# Minibinder mutants against a Paenibacillus larvae baseplate protein

The target is a baseplate J/gp47 family protein from Paenibacillus larvae.

Target sequence: MDPEKNNGKGIGWAPIGHAVTIKAVSSVTINIKTMLTLDRGVTIGQVEDEIKQAVYEYLFSLRKAWEVEERLIVRISQIEARILTVKGIADIANTRINESPTNLELNTEEIPMFGGIIYE

Starting minibinder: NSSSERARLAMAEYLLPLVEGLGLPVEEIERLLERPDLNGEEMEDILDFLFEQLSKYVSDEEFLRIMREVVREAREKAREIEAAEQ

A model of the two together, with the target as the first chain:
């Protein structure tokens, strides 16, 4: 978590009434556990980098939206849909975010950070 | 590669009328998709937008059902294009 990160790209600027104040943000690490069905002849090692990229890009899109949203929600359905776009994956089920089978609602001032993915 | 790019374009093209059917303005996205110089990062931004907009107006279950169909259609279209190029 980098509460004093200040690289000038709109982080730390949130609308609060009539004034913009520089605010600290908290990073919430997102760890994913999921069950994949792979296409015939495909191994997890062949697709793992693309899976991680797909999840990273989703979480990054939420961080880009942070400046204008009250709260971010990390949605299981979005994670699953983006992983499904990876060639070699036939299906996905039983996805959890930080051990929970429900969407994760972040508090205000919280942004998501990709942690890792475990495959069951 | 060009197969992956074709599949992504097909996904966007399938999603666009669904988002338009929700009453959202999509004319700017349509114009962007027709650009011959559309790069991969721009394509991912378009897909992110379409995913987010659709997910706001359908249940999580319906969103995933739609995405399974979109992926299936996009893969089939990419395969047809590859076969025609031989």
């Amino acid at each position: 978590m980098d509460p004093e990160k200040n690289n000038g790209k709109g982080i730390g600027w949130a609308p609060i009434g009539h004034a913009v104040t520089i605010k600290a943000v908290s990073s919430v690490t997102i760890n994913i556990k999921t069950m994949l069905t792979l296409d015939r002849g495909v191994t997890i090692g062949q697709v793992e980098d693309e899976i991680k990229q797909a999840v990273y890009e989703y979480l990054f899109s939420l961080r880009k939206a942070w400046e204008v949203e009250e709260r971010l929600i990390v949605r299981i359905s979005q994670i699953e849909a983006r992983i499904l776009t990876v060639k070699g994956i036939a299906d996905i089920a039983n996805t959890r975010i930080n051990e929970s089978p429900t969407n994760l609602e972040l508090n205000t001032e919280e942004i998501p950070m990709f942690g890792g993915i475990i495959y069951e | 590669n060009s197969s992956s790019e074709r599949a992504r374009l097909a996904m966007a093209e399938y999603l666009l009328p669904l988002v338009e059917g929700l009453g959202l303005p999509v004319e700017e996205i349509e114009r962007l998709l027709e650009r011959p110089d559309l790069n991969g990062e721009e394509m991912e931004d378009i897909l992110d937008f379409l995913f987010e907009q659709l997910s706001k107006y359908v249940s999580d279950e319906e969103f995933l059902r739609i995405m399974r169909e979109v992926v299936r259609e996009a893969r089939e279209k990419a395969r047809e294009i590859e076969a025609a190029e031989q």

All structures and outcomes here are computed predictions, and none has been tested by experiment.

## Binder helices 3 and 4

The first mutant carries E44D and L64V, and its predicted affinity falls below that of the baseline (the best design so far, here the starting one). Binder E44 lies near the like-charged target E57, while binder L64 rests against target E80 and A81. The mutant has no reliable docked position. Aspartate keeps the negative charge and valine has less reach than leucine, but their effects cannot be separated.

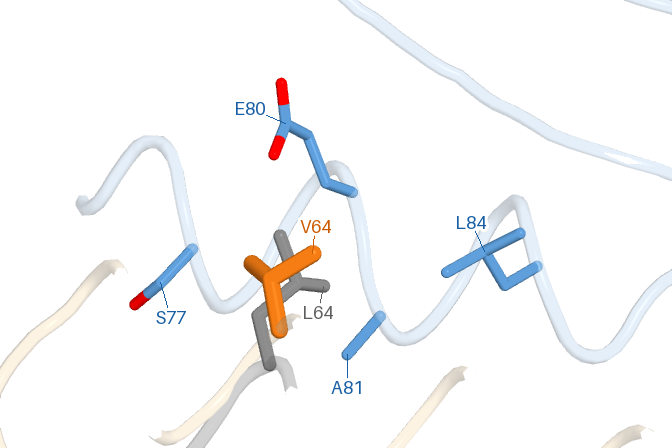
L64V near target S77, E80, A81 and L84, with the old side chain gray, the new one orange and target residues blue. In every panel, a dashed line is a polar contact in that particular model; only those that persist from model to model count as bonds in the text.

The binder with F51L is predicted to underperform the baseline by a wide margin. In helix 3, the F51 ring lies against target R82 and T85, and with leucine the complex becomes uncertain. Hydrophobicity alone seems insufficient here, perhaps because leucine lacks the broad, flat face of the ring.

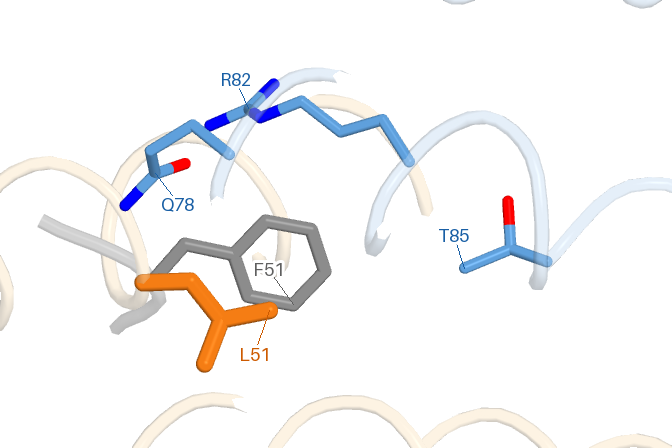
F51L laid onto the baseline pose, with target Q78, R82 and T85.

With D48E, F51Q and S55E in place, the modelled binder engages the target far less well. In the baseline, D48 forms a salt bridge with target R82 and S55 hydrogen-bonds to target Q78. The mutant lengthens both side chains, swaps the ring between them for a polar amide, and finds no dependable placement. Any of these changes could contribute.

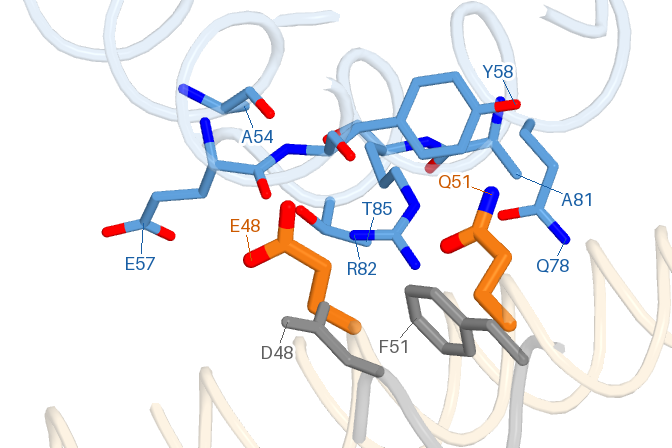
F51Q and D48E laid onto the baseline pose, with target residues including E57, Q78, R82 and T85.

Incorporating D48S is expected to boost affinity, and this mutant becomes the baseline. The salt bridge to target R82 gives way to a hydrogen bond from the serine. The acidic target E57 is also nearby, so a small neutral group may suit this mixed-charge patch better than a carboxylate.

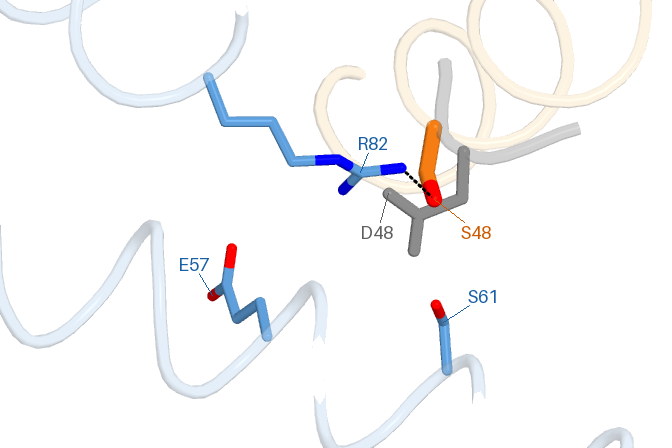
D48S with target E57, S61 and R82.

For L64R, predicted affinity falls. The leucine in helix 4 covers target E80 and A81, whereas arginine only grazes target S77. The binder shifts, its D60 loses both a hydrogen bond and packing with S77, and its F63 leaves A81. Although E80 offers an opposite charge, the position appears to prefer leucine's nonpolar fit.

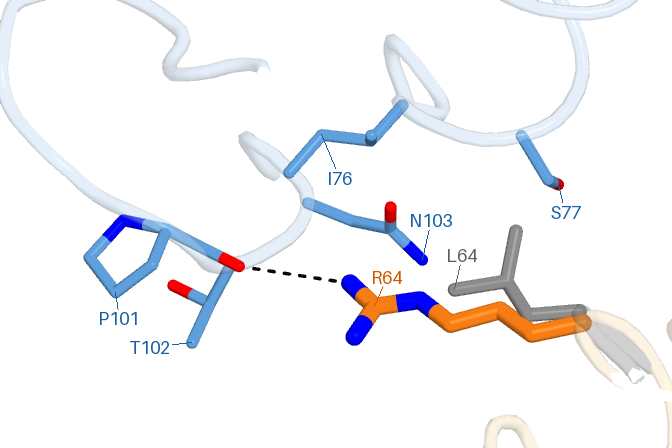
L64R with the old binder laid onto the new pose, near target I76, S77 and N103.

## The target's 84–89 segment and the binder's core

The binder with R8T, M11L and R75Y is predicted to fall far short of the baseline, and its placement is unresolved. In binder helix 1, R8 brushes target T85 and M11 sits against it. Binder R75, in helix 4, hydrogen-bonds to the backbone of target L84, V86 and I89, where a helix turns into a loop. Tyrosine cannot reproduce that spread of donors, a plausible cost, though the mutations are not tested apart here.

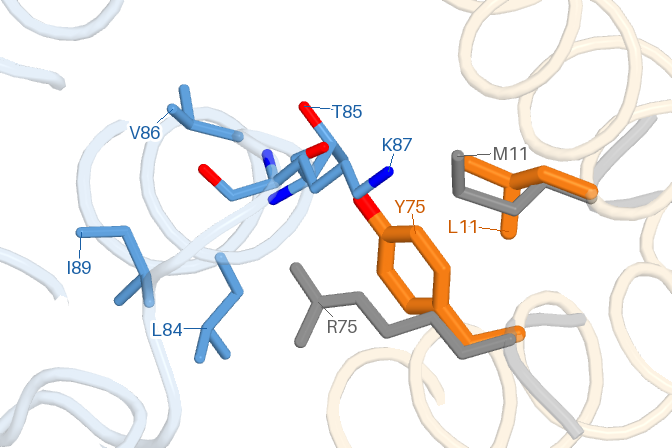
R75Y and M11L laid onto the baseline pose, with target L84, T85, V86, K87 and I89.

With F51Y, S55A and M67F in place, modelled engagement is much poorer, and no trustworthy complex emerges. Binder position 51 gains a hydroxyl beside target R82 and T85, and position 55 loses the hydroxyl that bonds to target Q78. A rigid ring also replaces the flexible methionine lying against target A81. Crowding or the missing hydrogen bond could be responsible.

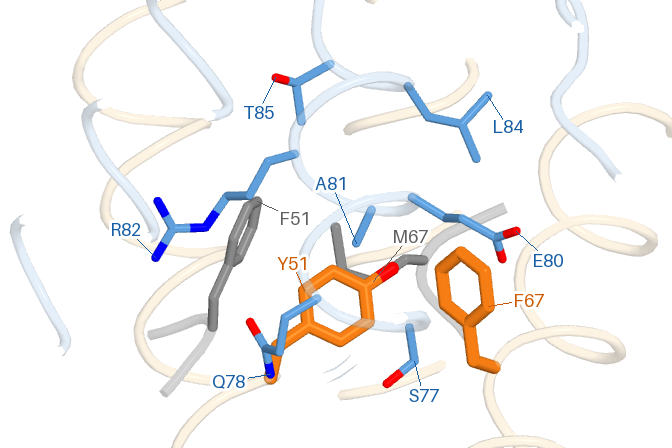
F51Y and M67F along target residues including Q78, A81, R82 and T85.

Incorporating P17A, I29F and L47F is expected to raise affinity, and all three pass into the baseline. These binder positions, in helices 1, 2 and 3 respectively, make no consistent target contact before or after. Binder F51 even loses touch with target T85, as does binder L64 with target A81, so contacts do not explain the gain. Removing a helix proline and enlarging hydrophobic side chains may steady the binder's own fold.

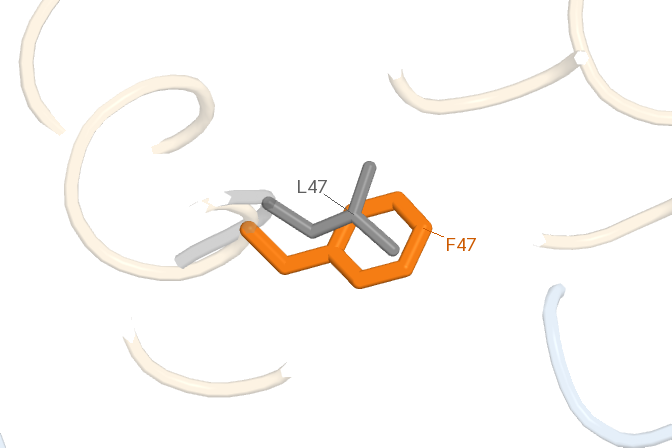
L47F, with no target residue close enough to be drawn.

For the mutant with F63L and R68L, predicted affinity drops steeply and the docking becomes unreliable. In helix 4, F63 spans target S77, Q78 and A81. Binder R68 forms a salt bridge with target D91 and a hydrogen bond to the backbone of target I92. Leucine offers less surface at the first site and neither polar interaction at the second.

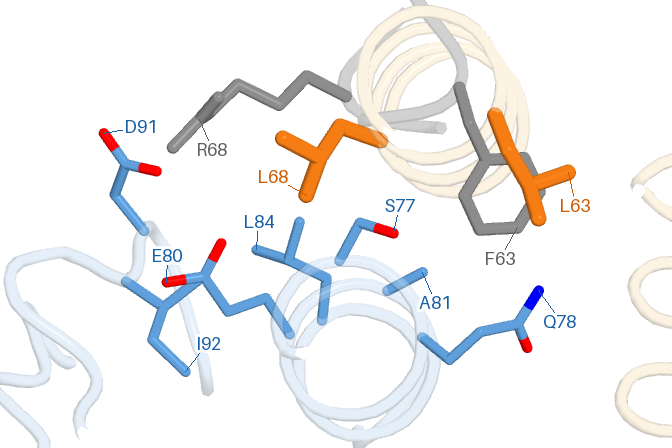
R68L and F63L laid onto the baseline pose, with target residues including S77, A81, D91 and I92.

The binder with R31A, Q53N and I81V is predicted to underperform the baseline. None of these positions, in helices 2, 3 and 4, touches the target consistently in either form. Elsewhere, binder F47 reaches target T85 and binder L64 regains target A81, while binder M11 leaves T85 and binder S55 loses its bond to target Q78. That lost bond may matter, but the mixed changes give no clear explanation.

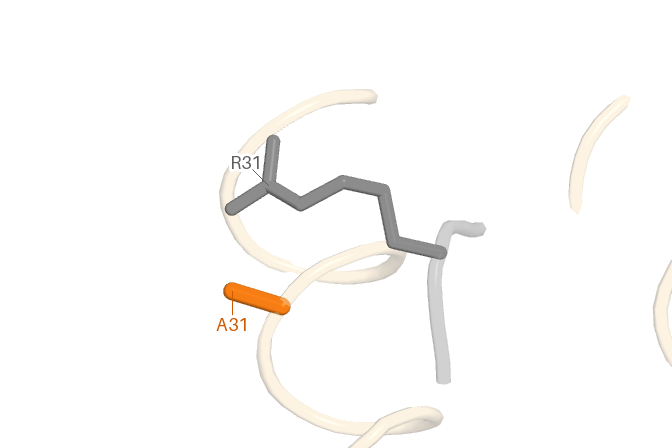
R31A with the old binder laid onto the new pose and no target residue close enough to be drawn.

With M11Y in place, the target is engaged far less well in the prediction. Methionine in binder helix 1 rests against target T85, whereas the tyrosine mutant has no settled position on the target. A bulky, rigid ring may not fit the space that a flexible chain occupies.

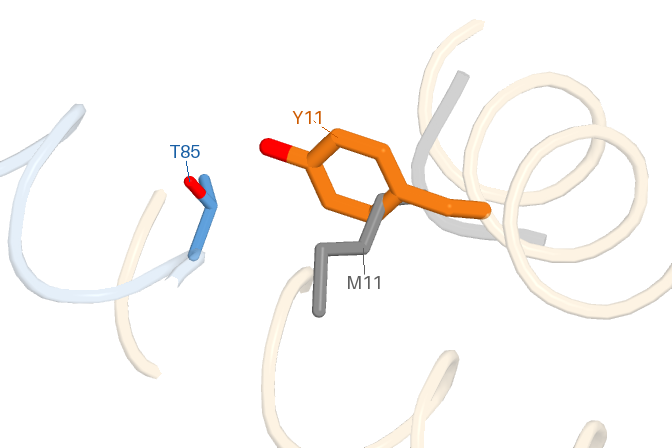
M11Y beside target T85.

## Charged and aromatic positions across the interface

Incorporating F51D and D60E is expected to reduce affinity sharply, and the complex is again uncertain. Binder F51 now lies against target R82 and makes a backbone hydrogen bond to target Q78. Binder D60 forms a salt bridge with the target's R75, touches target S77 and hydrogen-bonds to target N103. Glutamate may overreach this network, but removing the ring could account for the loss by itself.

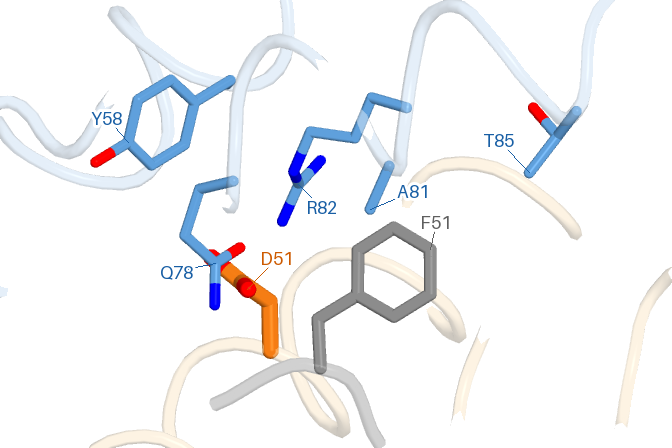
F51D laid onto the baseline pose, with target Y58, Q78, A81, R82 and T85.

For the binder mutation R75E, predicted affinity falls a long way, with no credible docking. The arginine donates hydrogen bonds to the backbone of target L84, V86 and I89. Glutamate cannot donate these and would probably be repelled by the carbonyl oxygens. This single change suggests that the site needs a positively charged donor, consistent with the earlier R75Y mutant.

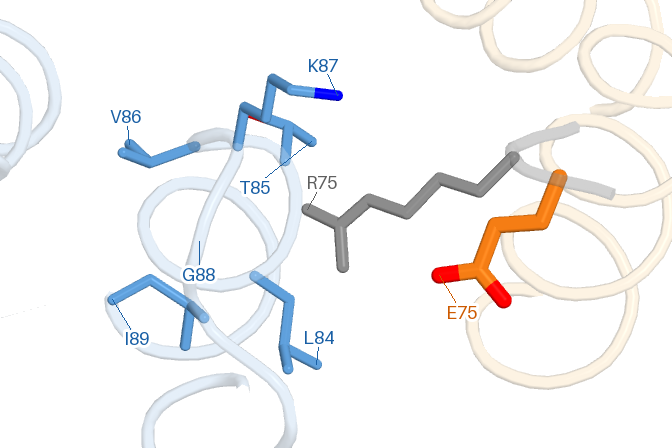
Binder R75E laid onto the baseline pose, with target L84 through I89.

The binder with S4K and F63W is predicted to underperform the baseline badly. In helix 1, S4 touches target K87, while the lysine instead forms a salt bridge with target E50. Tryptophan keeps the F63 contacts with target S77, Q78 and A81. However, binder S55 loses its bond to Q78, and binder E44 approaches the like-charged target E57. Either mutation might be nudging the binder into a poorer fit.

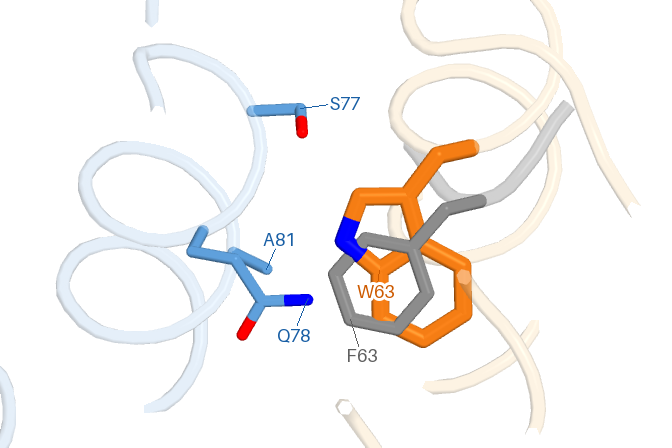
F63W against target S77, Q78 and A81.

With F63L alone, modelled engagement is far worse than the baseline's. The ring's coverage of target S77, Q78 and A81 gives way to an unresolved complex, suggesting that leucine is too small or the wrong shape. This mutation is enough for a large loss, so its earlier pairing with R68L says little about binder R68.

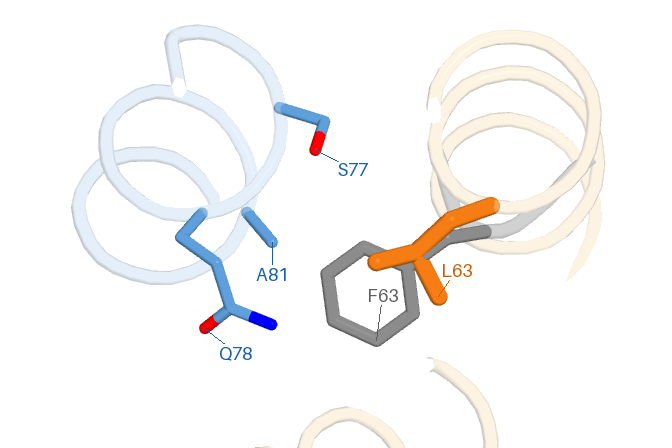
F63L beside target S77, Q78 and A81.

## Binder helix 3 and the rings around target A81

Incorporating Q53N and Y57K is expected to boost affinity greatly, and the pair enters the baseline. Neither helix 3 position contacts the target consistently, before or after. Binder F47 and F51 now both meet target T85 as binder M11 leaves it, and binder L64 returns to target A81. The effect seems indirect, perhaps through better seating of helix 3. Q53N also appeared in a poorer mutant, which hints at Y57K, but neither is tested alone.

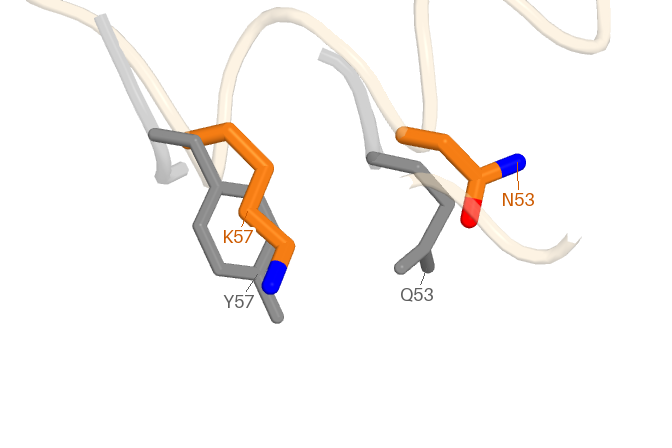
Q53N and Y57K, with no target residue close enough to be drawn.

For F51E, predicted affinity falls steeply. In this baseline, F51 covers target A81, R82 and T85, and its backbone bonds to target Q78. Glutamate touches Q78 and makes a salt bridge with R82, but gives up A81, T85 and the backbone bond. The charge pair apparently cannot replace the ring's broad packing.

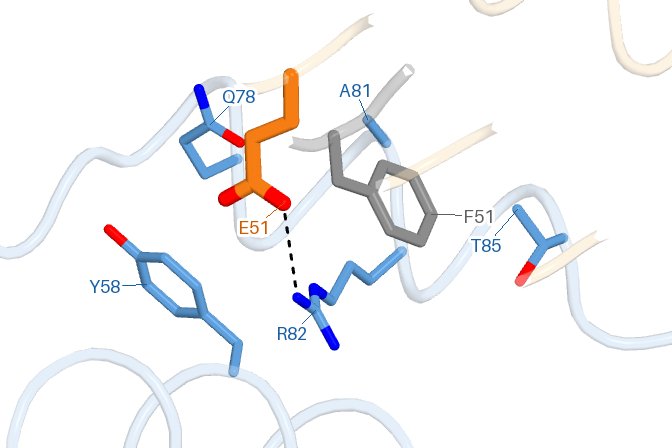
F51E with target Y58, Q78, A81, R82 and T85.

The binder with F63Y is predicted to roughly match the baseline, which is kept. Tyrosine preserves the contacts with target S77, Q78 and A81 and adds a hydrogen bond to Q78, while binder F51 slips off A81. The six-membered ring seems to be what counts, with no net gain from the hydroxyl.

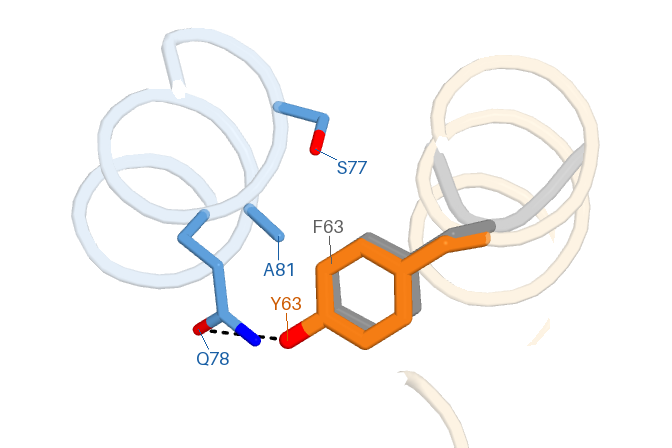
F63Y against target S77, Q78 and A81.

With F47L and F51L in place, the modelled binder engages the target much less well. L47 loses the contact that F47 makes with target T85. L51 keeps target R82 and the backbone bond to target Q78, but no longer reaches A81 or T85. Binder L64 and R68 also come off target A81 and L84, respectively, and binder E44 nears target E57. Renewed contacts from binder M11 to T85 and binder S48 to R82 evidently do not compensate. Since F51L was costly alone, the share of F47L is unknown.

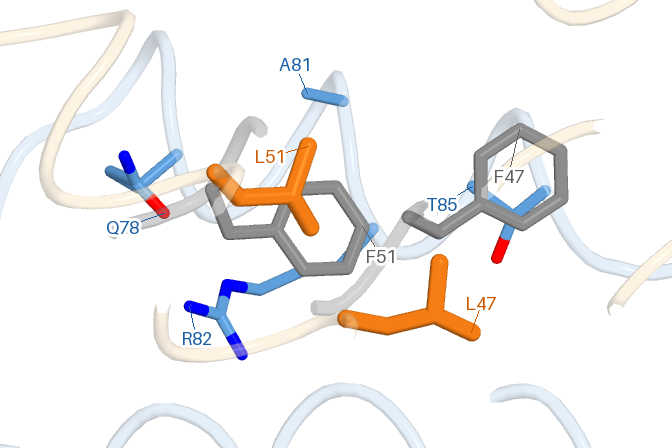
F51L and F47L with target Q78, A81, R82 and T85.

## What the target wants from a binder

The best design carries P17A, I29F, L47F, D48S, Q53N and Y57K. It is predicted to bind far better than the starting design, with a confidently modelled interface.

Final sequence: NSSSERARLAMAEYLLALVEGLGLPVEEFERLLERPDLNGEEMEDIFSFLFENLSKKVSDEEFLRIMREVVREAREKAREIEAAEQ

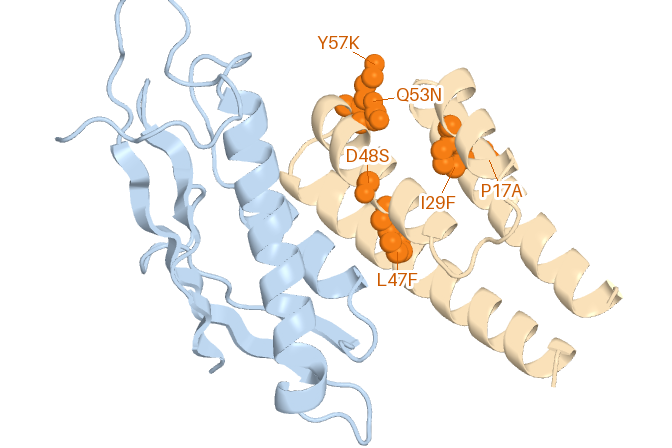
The final complex, with the target pale blue, the binder pale orange and side chains that differ from the start as orange spheres.

The predictions favor broad nonpolar coverage of the target helix from S77 to T85. On the binder, this means phenylalanine at 51 over target A81, R82 and T85, and phenylalanine or tyrosine at 63 over target S77, Q78 and A81. Binder F47, L64, M67 and V71 complete the patch.

Polar contacts border it. The best supported is binder R75, which bonds to the backbone of target L84, V86 and I89. Binder R68 meets target D91 and I92, binder D60 meets target R75 and N103, and binder S55 meets target Q78, though none of these is mutated alone. Serine is favored over aspartate at binder 48, even though its bond to target R82 does not persist in the final model.

The predictions disfavor leucine in place of either central ring, an acid at binder 51 or 75, arginine at 64 and tyrosine at 11. A new salt bridge is no guarantee of improvement, and positions away from the interface deserve attention, since the largest predicted gain comes from residues with no consistent target contact.